The target is a type II toxin-antitoxin system VapC family toxin from Synechococcus elongatus.

Target sequence: MIQLLIDTHILVWYLQADHHLDAKTAELLEDTRYDLNVSIVSIWEMAIKSGLGKLSLTIEFKDLKDLLGRLSIAVLPVEFEDIHEYLNLPFFNDHRDPFDRMLIAQSMRRSLRIVSNDSSFDLYNVDRIWI

Starting antibody Fv, numbered sequentially along each chain: VH: EVQLQQSGAELVKPGASVKLSCKASGYLGLKASYHWVKQRPGRGLEWIGRISTIFGGTKYNLKFKSKATLTVDKPSSTAYMQLSSLTSEDSAVYYCARIEKKNSENYFYWGQGTTLTVSS VL: QAVVTQESALTTSPGETVTLTCRSSTGAIGEGQIVNWVQEKPRHLFTGLIGGTTDRNPGVPARFSGSLIGNKAALTITGAQTEDEAIYFCALETPTSMVFGGGTKLTVL

All structures and binding effects described here are computed, not measured.

## Design 1

What happens with the mutations heavy Gly29 to Ser and heavy Leu30 to Ser?

Prediction: The design comes out about level with the start, which is kept. Ser30 retains the backbone hydrogen bond to target Arg70, which needs no particular side chain, but loses leucine's contact with target Leu71. Ser29 only grazes the target. Contacts gained elsewhere may offset the loss.

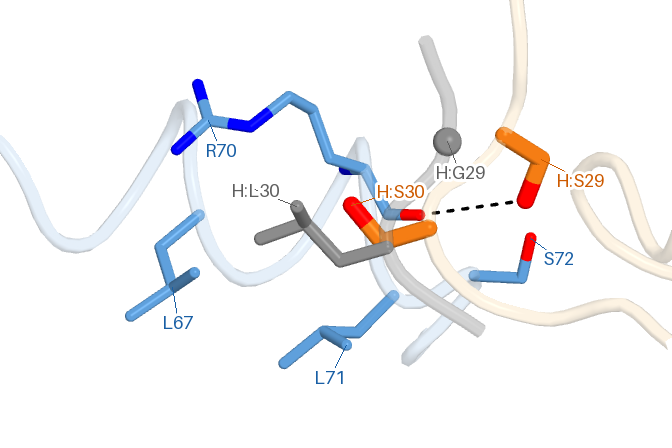
Heavy Gly29 to Ser and Leu30 to Ser near target Arg70 and Leu71, with old side chains gray, new ones orange and target residues blue. Dashes in these pictures mark polar contacts in a single prediction; only those that persist from model to model count as bonds in the text.

## Design 2

How do heavy Tyr27 to Phe and light Pro95 to Val fare?

Prediction: The effect is neutral, so the starting design stays. Phe27 loses tyrosine's faint contacts with target Asp66 and Arg70, and Val95 merely brushes target Arg33, where proline rested. Neither original contact appears essential.

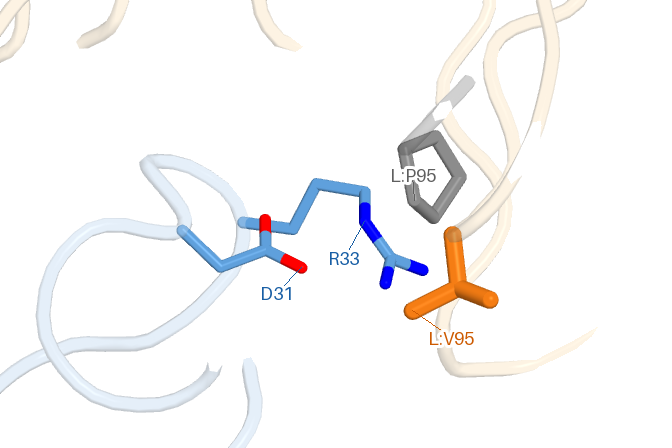
Light Pro95 to Val beside target Asp31 and Arg33.

## Design 3

What about heavy Lys31 to Trp with heavy Phe55 to Leu?

Prediction: This pair comes out far behind the start and is dropped. Lys31 donated a hydrogen bond to the backbone of target Leu29, while Phe55 lay against target Tyr14, Ala17, Leu21, Ala26 and Glu30. The mutant cannot be placed reliably on the target, so its contacts are unknown. Tryptophan may fit poorly, leucine may underfill the ring's site, or both.

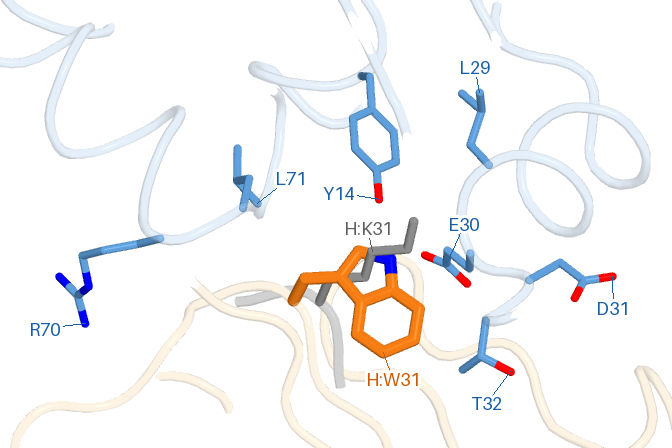
Heavy Lys31 to Trp, shown with target Leu29, Glu30 and Leu71.

## Design 4

What follows from heavy Lys31 to Arg and heavy Gly57 to Leu?

Prediction: The effect is positive, making this the best design so far. Lysine reached the backbone of target Leu29 alone. Arginine, with more hydrogen-bond donors, reaches the backbones of target Leu29, Asp31, Tyr34 and Ser72, and lies against target Leu36 and Leu71. Leu57 covers target Ala26 and Glu27, where glycine made no lasting contact, and heavy Ser52 gains a hydrogen bond to target Glu30. Either mutation could account for the gain.

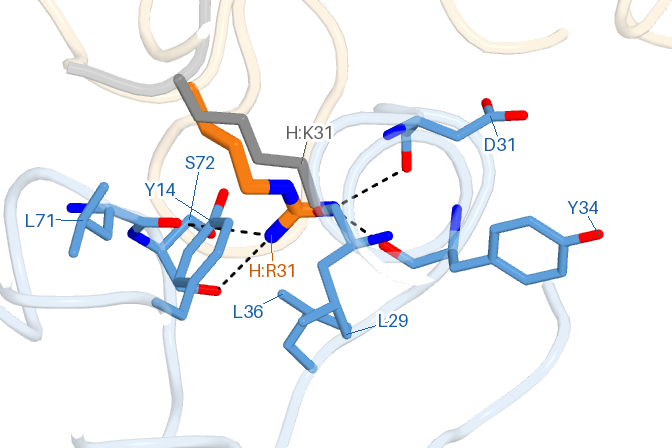
Heavy Lys31 to Arg among target Leu29, Asp31, Tyr34 and Ser72.

## Design 5

Building on design 4, what do heavy Leu30 to Met and heavy Thr53 to Val do?

Prediction: They make no clear difference and are not kept. Methionine preserves leucine's contacts and extends to target Leu67, while position 53 skims target Glu30 either way. Heavy Tyr27 meanwhile loses its packing against target Arg70.

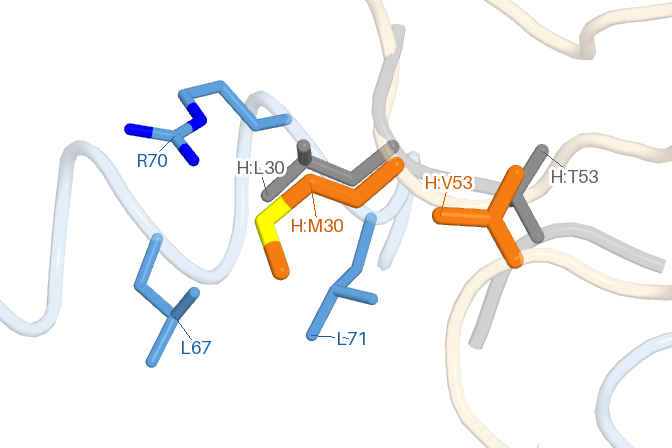
Heavy Leu30 to Met and Thr53 to Val, with target Leu67, Arg70 and Leu71.

## Design 6

Where do heavy Leu28 to Pro and heavy Gly29 to Leu lead?

Prediction: The pair comes out ahead of design 4, and both mutations carry forward. The contacts do not explain why: position 28 loses a backbone hydrogen bond to target Arg70, and the new leucine only brushes target Arg70 and Ser72. Adding proline and removing glycine both restrict backbone motion, so the loop may hold its shape better.

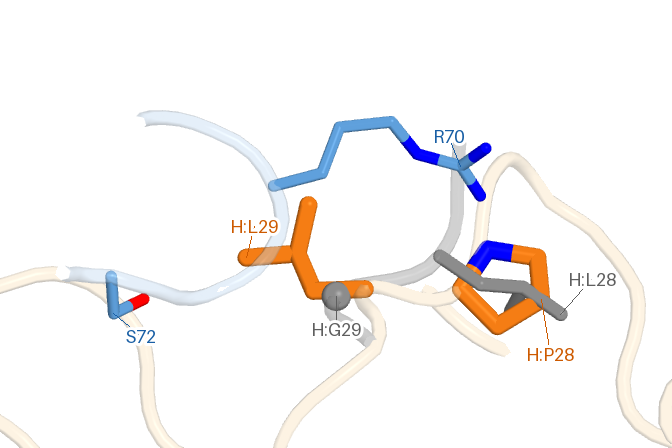
Heavy Leu28 to Pro and Gly29 to Leu near target Arg70 and Ser72.

## Design 7

What is the effect of heavy Tyr27 to Ile with heavy Lys59 to Leu?

Prediction: It is negative, and design 6 remains the best design so far. Uncharged leucine cannot keep lysine's salt bridge to target Glu27, and Ile27 gives up a glancing contact with target Arg70. The salt bridge seems the likelier cost, though the mutations are not tested separately.

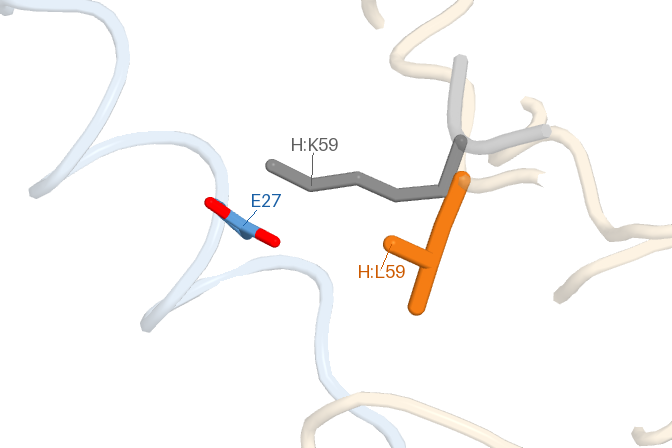
Heavy Lys59 to Leu beside target Glu27.

## Design 8

How does the design respond to heavy Leu29 to Arg and light Gly32 to Asp?

Prediction: It comes out roughly even with design 6, which stays. Arg29 turns a faint contact with target Arg70 into closer packing and hydrogen-bonds to the backbone of target Gly69. Light Asp32 keeps glycine's backbone bond to target Arg33. Extra contacts need not improve predicted binding.

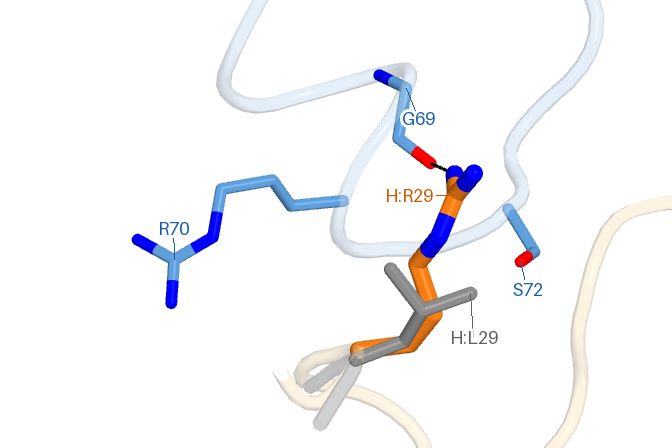
Heavy Leu29 to Arg near target Gly69, Arg70 and Ser72.

## Design 9

What comes of heavy Pro28 to Arg and heavy Ser104 to Asn?

Prediction: The design falls behind design 6 and is set aside. Asn104 sits more closely against target Asp35 than serine did, but heavy Ile54 loses contact with target Leu71. Neither residue at position 28 steadily touches the target, so any cost there may come through loop shape.

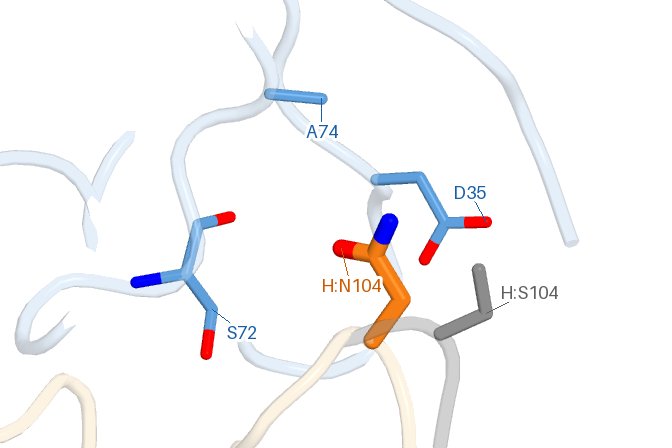
Heavy Ser104 to Asn with target Asp35, Ser72 and Ala74.

## Design 10

How do heavy Ala32 to Asp and heavy Ile99 to Met compare with design 6?

Prediction: The effect is strongly negative, and neither is retained. Asp32 loses alanine's light contact with target Thr32, Met99 grazes that residue as isoleucine did, and heavy Asn106 stops resting against it. These small changes hardly explain so large a drop. A charge or a reshaped side chain may disturb the antibody's own loop packing.

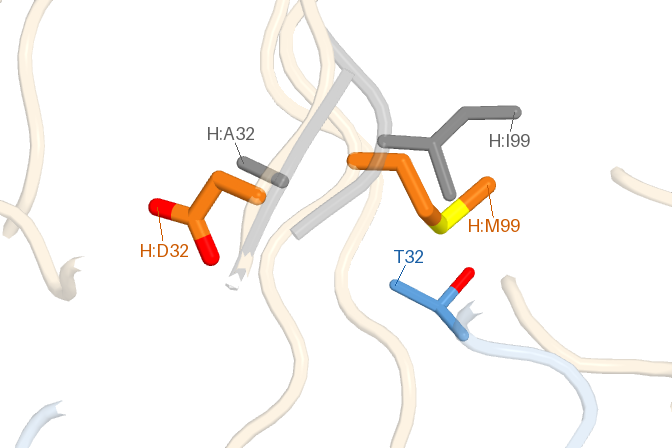
Heavy Ala32 to Asp and Ile99 to Met near target Thr32.

## Design 11

What results from heavy Gly56 to Ala with heavy Lys101 to His?

Prediction: This design comes out behind, leaving design 6 in place. His101 hydrogen-bonds to target Asp35 and the backbones of target Thr32 and Tyr34, but lysine's salt bridge to Asp35 is gone. Histidine is mostly neutral, so the missing charge may matter. Ala56 loses a faint contact with target Glu30 and could also strain its loop.

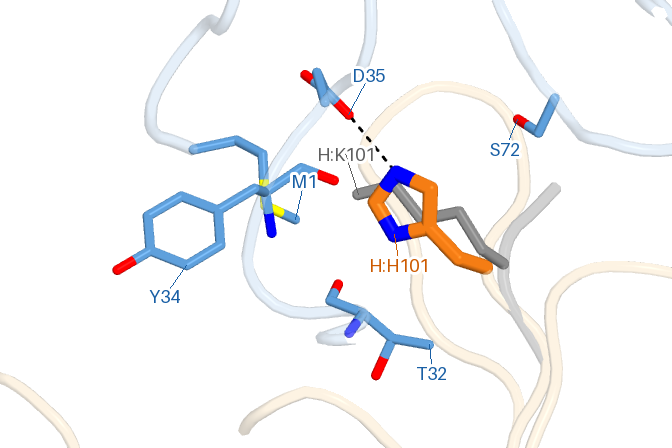
Heavy Lys101 to His among target Thr32, Tyr34 and Asp35.

## Design 12

What do heavy Leu30 to Phe and heavy Ile54 to Tyr change?

Prediction: Together they come out ahead of design 6, giving a new best design so far. Phe30 keeps leucine's contacts with target Arg70 and Leu71 and adds target Leu67. Tyr54 still lies against target Tyr14 and Leu71, and trades packing against target Glu30 for a hydrogen bond to the backbone of target Leu15. Rings plausibly suit this largely hydrophobic helical surface. Reaching Leu67 may not suffice, since methionine did so in design 5 without a gain.

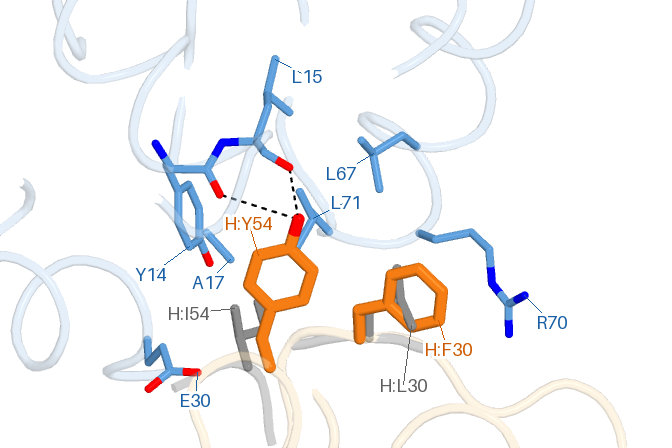
Heavy Leu30 to Phe and Ile54 to Tyr with target Tyr14, Leu15, Leu67 and Leu71.

## Design 13

Starting from design 12, what about heavy Ala32 to Leu and light Gly32 to Asp?

Prediction: The effect is negative, so both are discarded. Light Asp32 preserves the backbone bond to target Arg33. Heavy position 32 has no lasting target contact before or after, yet heavy Asn106 loses a hydrogen bond to target Thr32. The light mutation was tolerated in design 8, so suspicion falls on leucine, whose bulk may displace neighbouring residues.

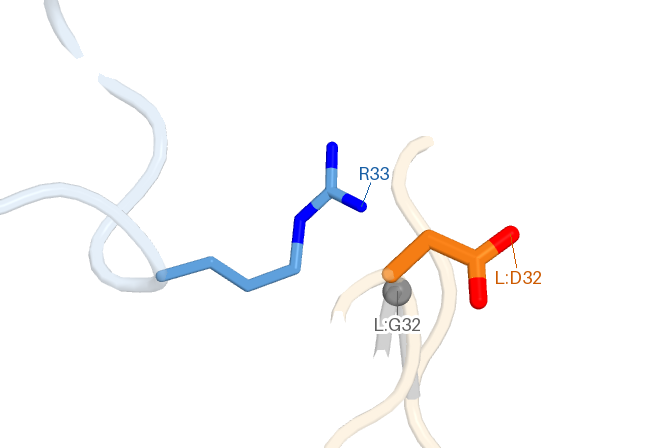
Light Gly32 to Asp beside target Arg33.

## Design 14

How do heavy Tyr54 to Trp and heavy Phe55 to Asp turn out?

Prediction: They come out behind design 12 and are not adopted. Trp54 spreads across target Tyr14, Leu15, Leu67 and Leu71. Asp55, however, abandons phenylalanine's hydrophobic contacts and puts a negative charge beside target Glu30, which also loses its hydrogen bond from heavy Ser52. Lost packing and repulsion are plausible causes, though tryptophan's own effect is unknown.

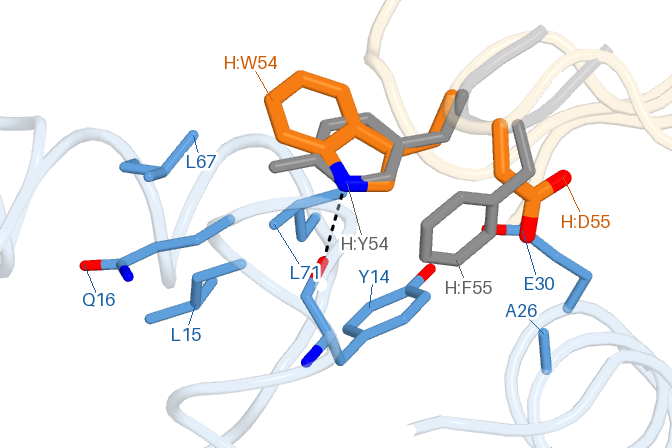
Heavy Tyr54 to Trp and Phe55 to Asp with target Tyr14, Leu15, Glu30 and Leu71.

## The resulting design

Design 12 is the overall best and comes out far ahead of the start in the prediction, with moderate confidence in its modelled interface. It carries heavy Leu28 to Pro, Gly29 to Leu, Leu30 to Phe, Lys31 to Arg, Ile54 to Tyr and Gly57 to Leu.

Final sequence: VH: EVQLQQSGAELVKPGASVKLSCKASGYPLFRASYHWVKQRPGRGLEWIGRISTYFGLTKYNLKFKSKATLTVDKPSSTAYMQLSSLTSEDSAVYYCARIEKKNSENYFYWGQGTTLTVSS VL: QAVVTQESALTTSPGETVTLTCRSSTGAIGEGQIVNWVQEKPRHLFTGLIGGTTDRNPGVPARFSGSLIGNKAALTITGAQTEDEAIYFCALETPTSMVFGGGTKLTVL

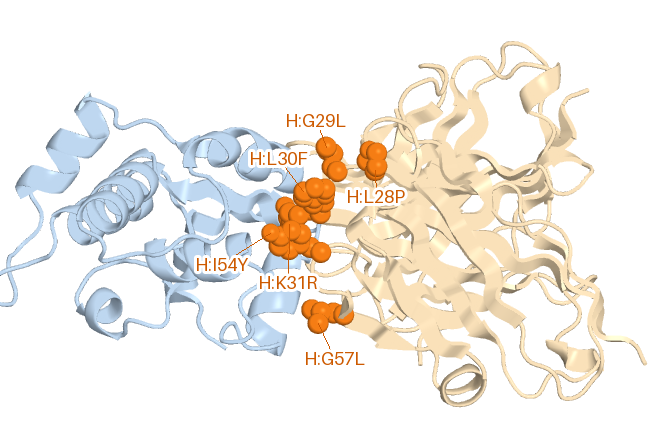
The whole final complex, with the target pale blue, the binder pale orange and side chains that differ from the start as orange spheres.

## What this target wants

The predictions favor an interface carried mainly by the heavy chain, though every mutation was judged as part of a pair. Aromatic side chains at heavy 30, 54 and 55, with leucine at 57, cover the surface around target Tyr14, Ala26, Leu67 and Leu71. Arginine at heavy 31 offers hydrogen bonds to the target backbone, and lysines at heavy 59 and 101 pair with target Glu27 and Asp35. Heavy Pro28 and Leu29 may support loop shape.

Designs fare worse in the prediction when they remove either lysine's salt bridge, enlarge heavy Ala32, or replace heavy Phe55, whether with aspartate next to target Glu30 or with leucine alongside tryptophan at heavy 31.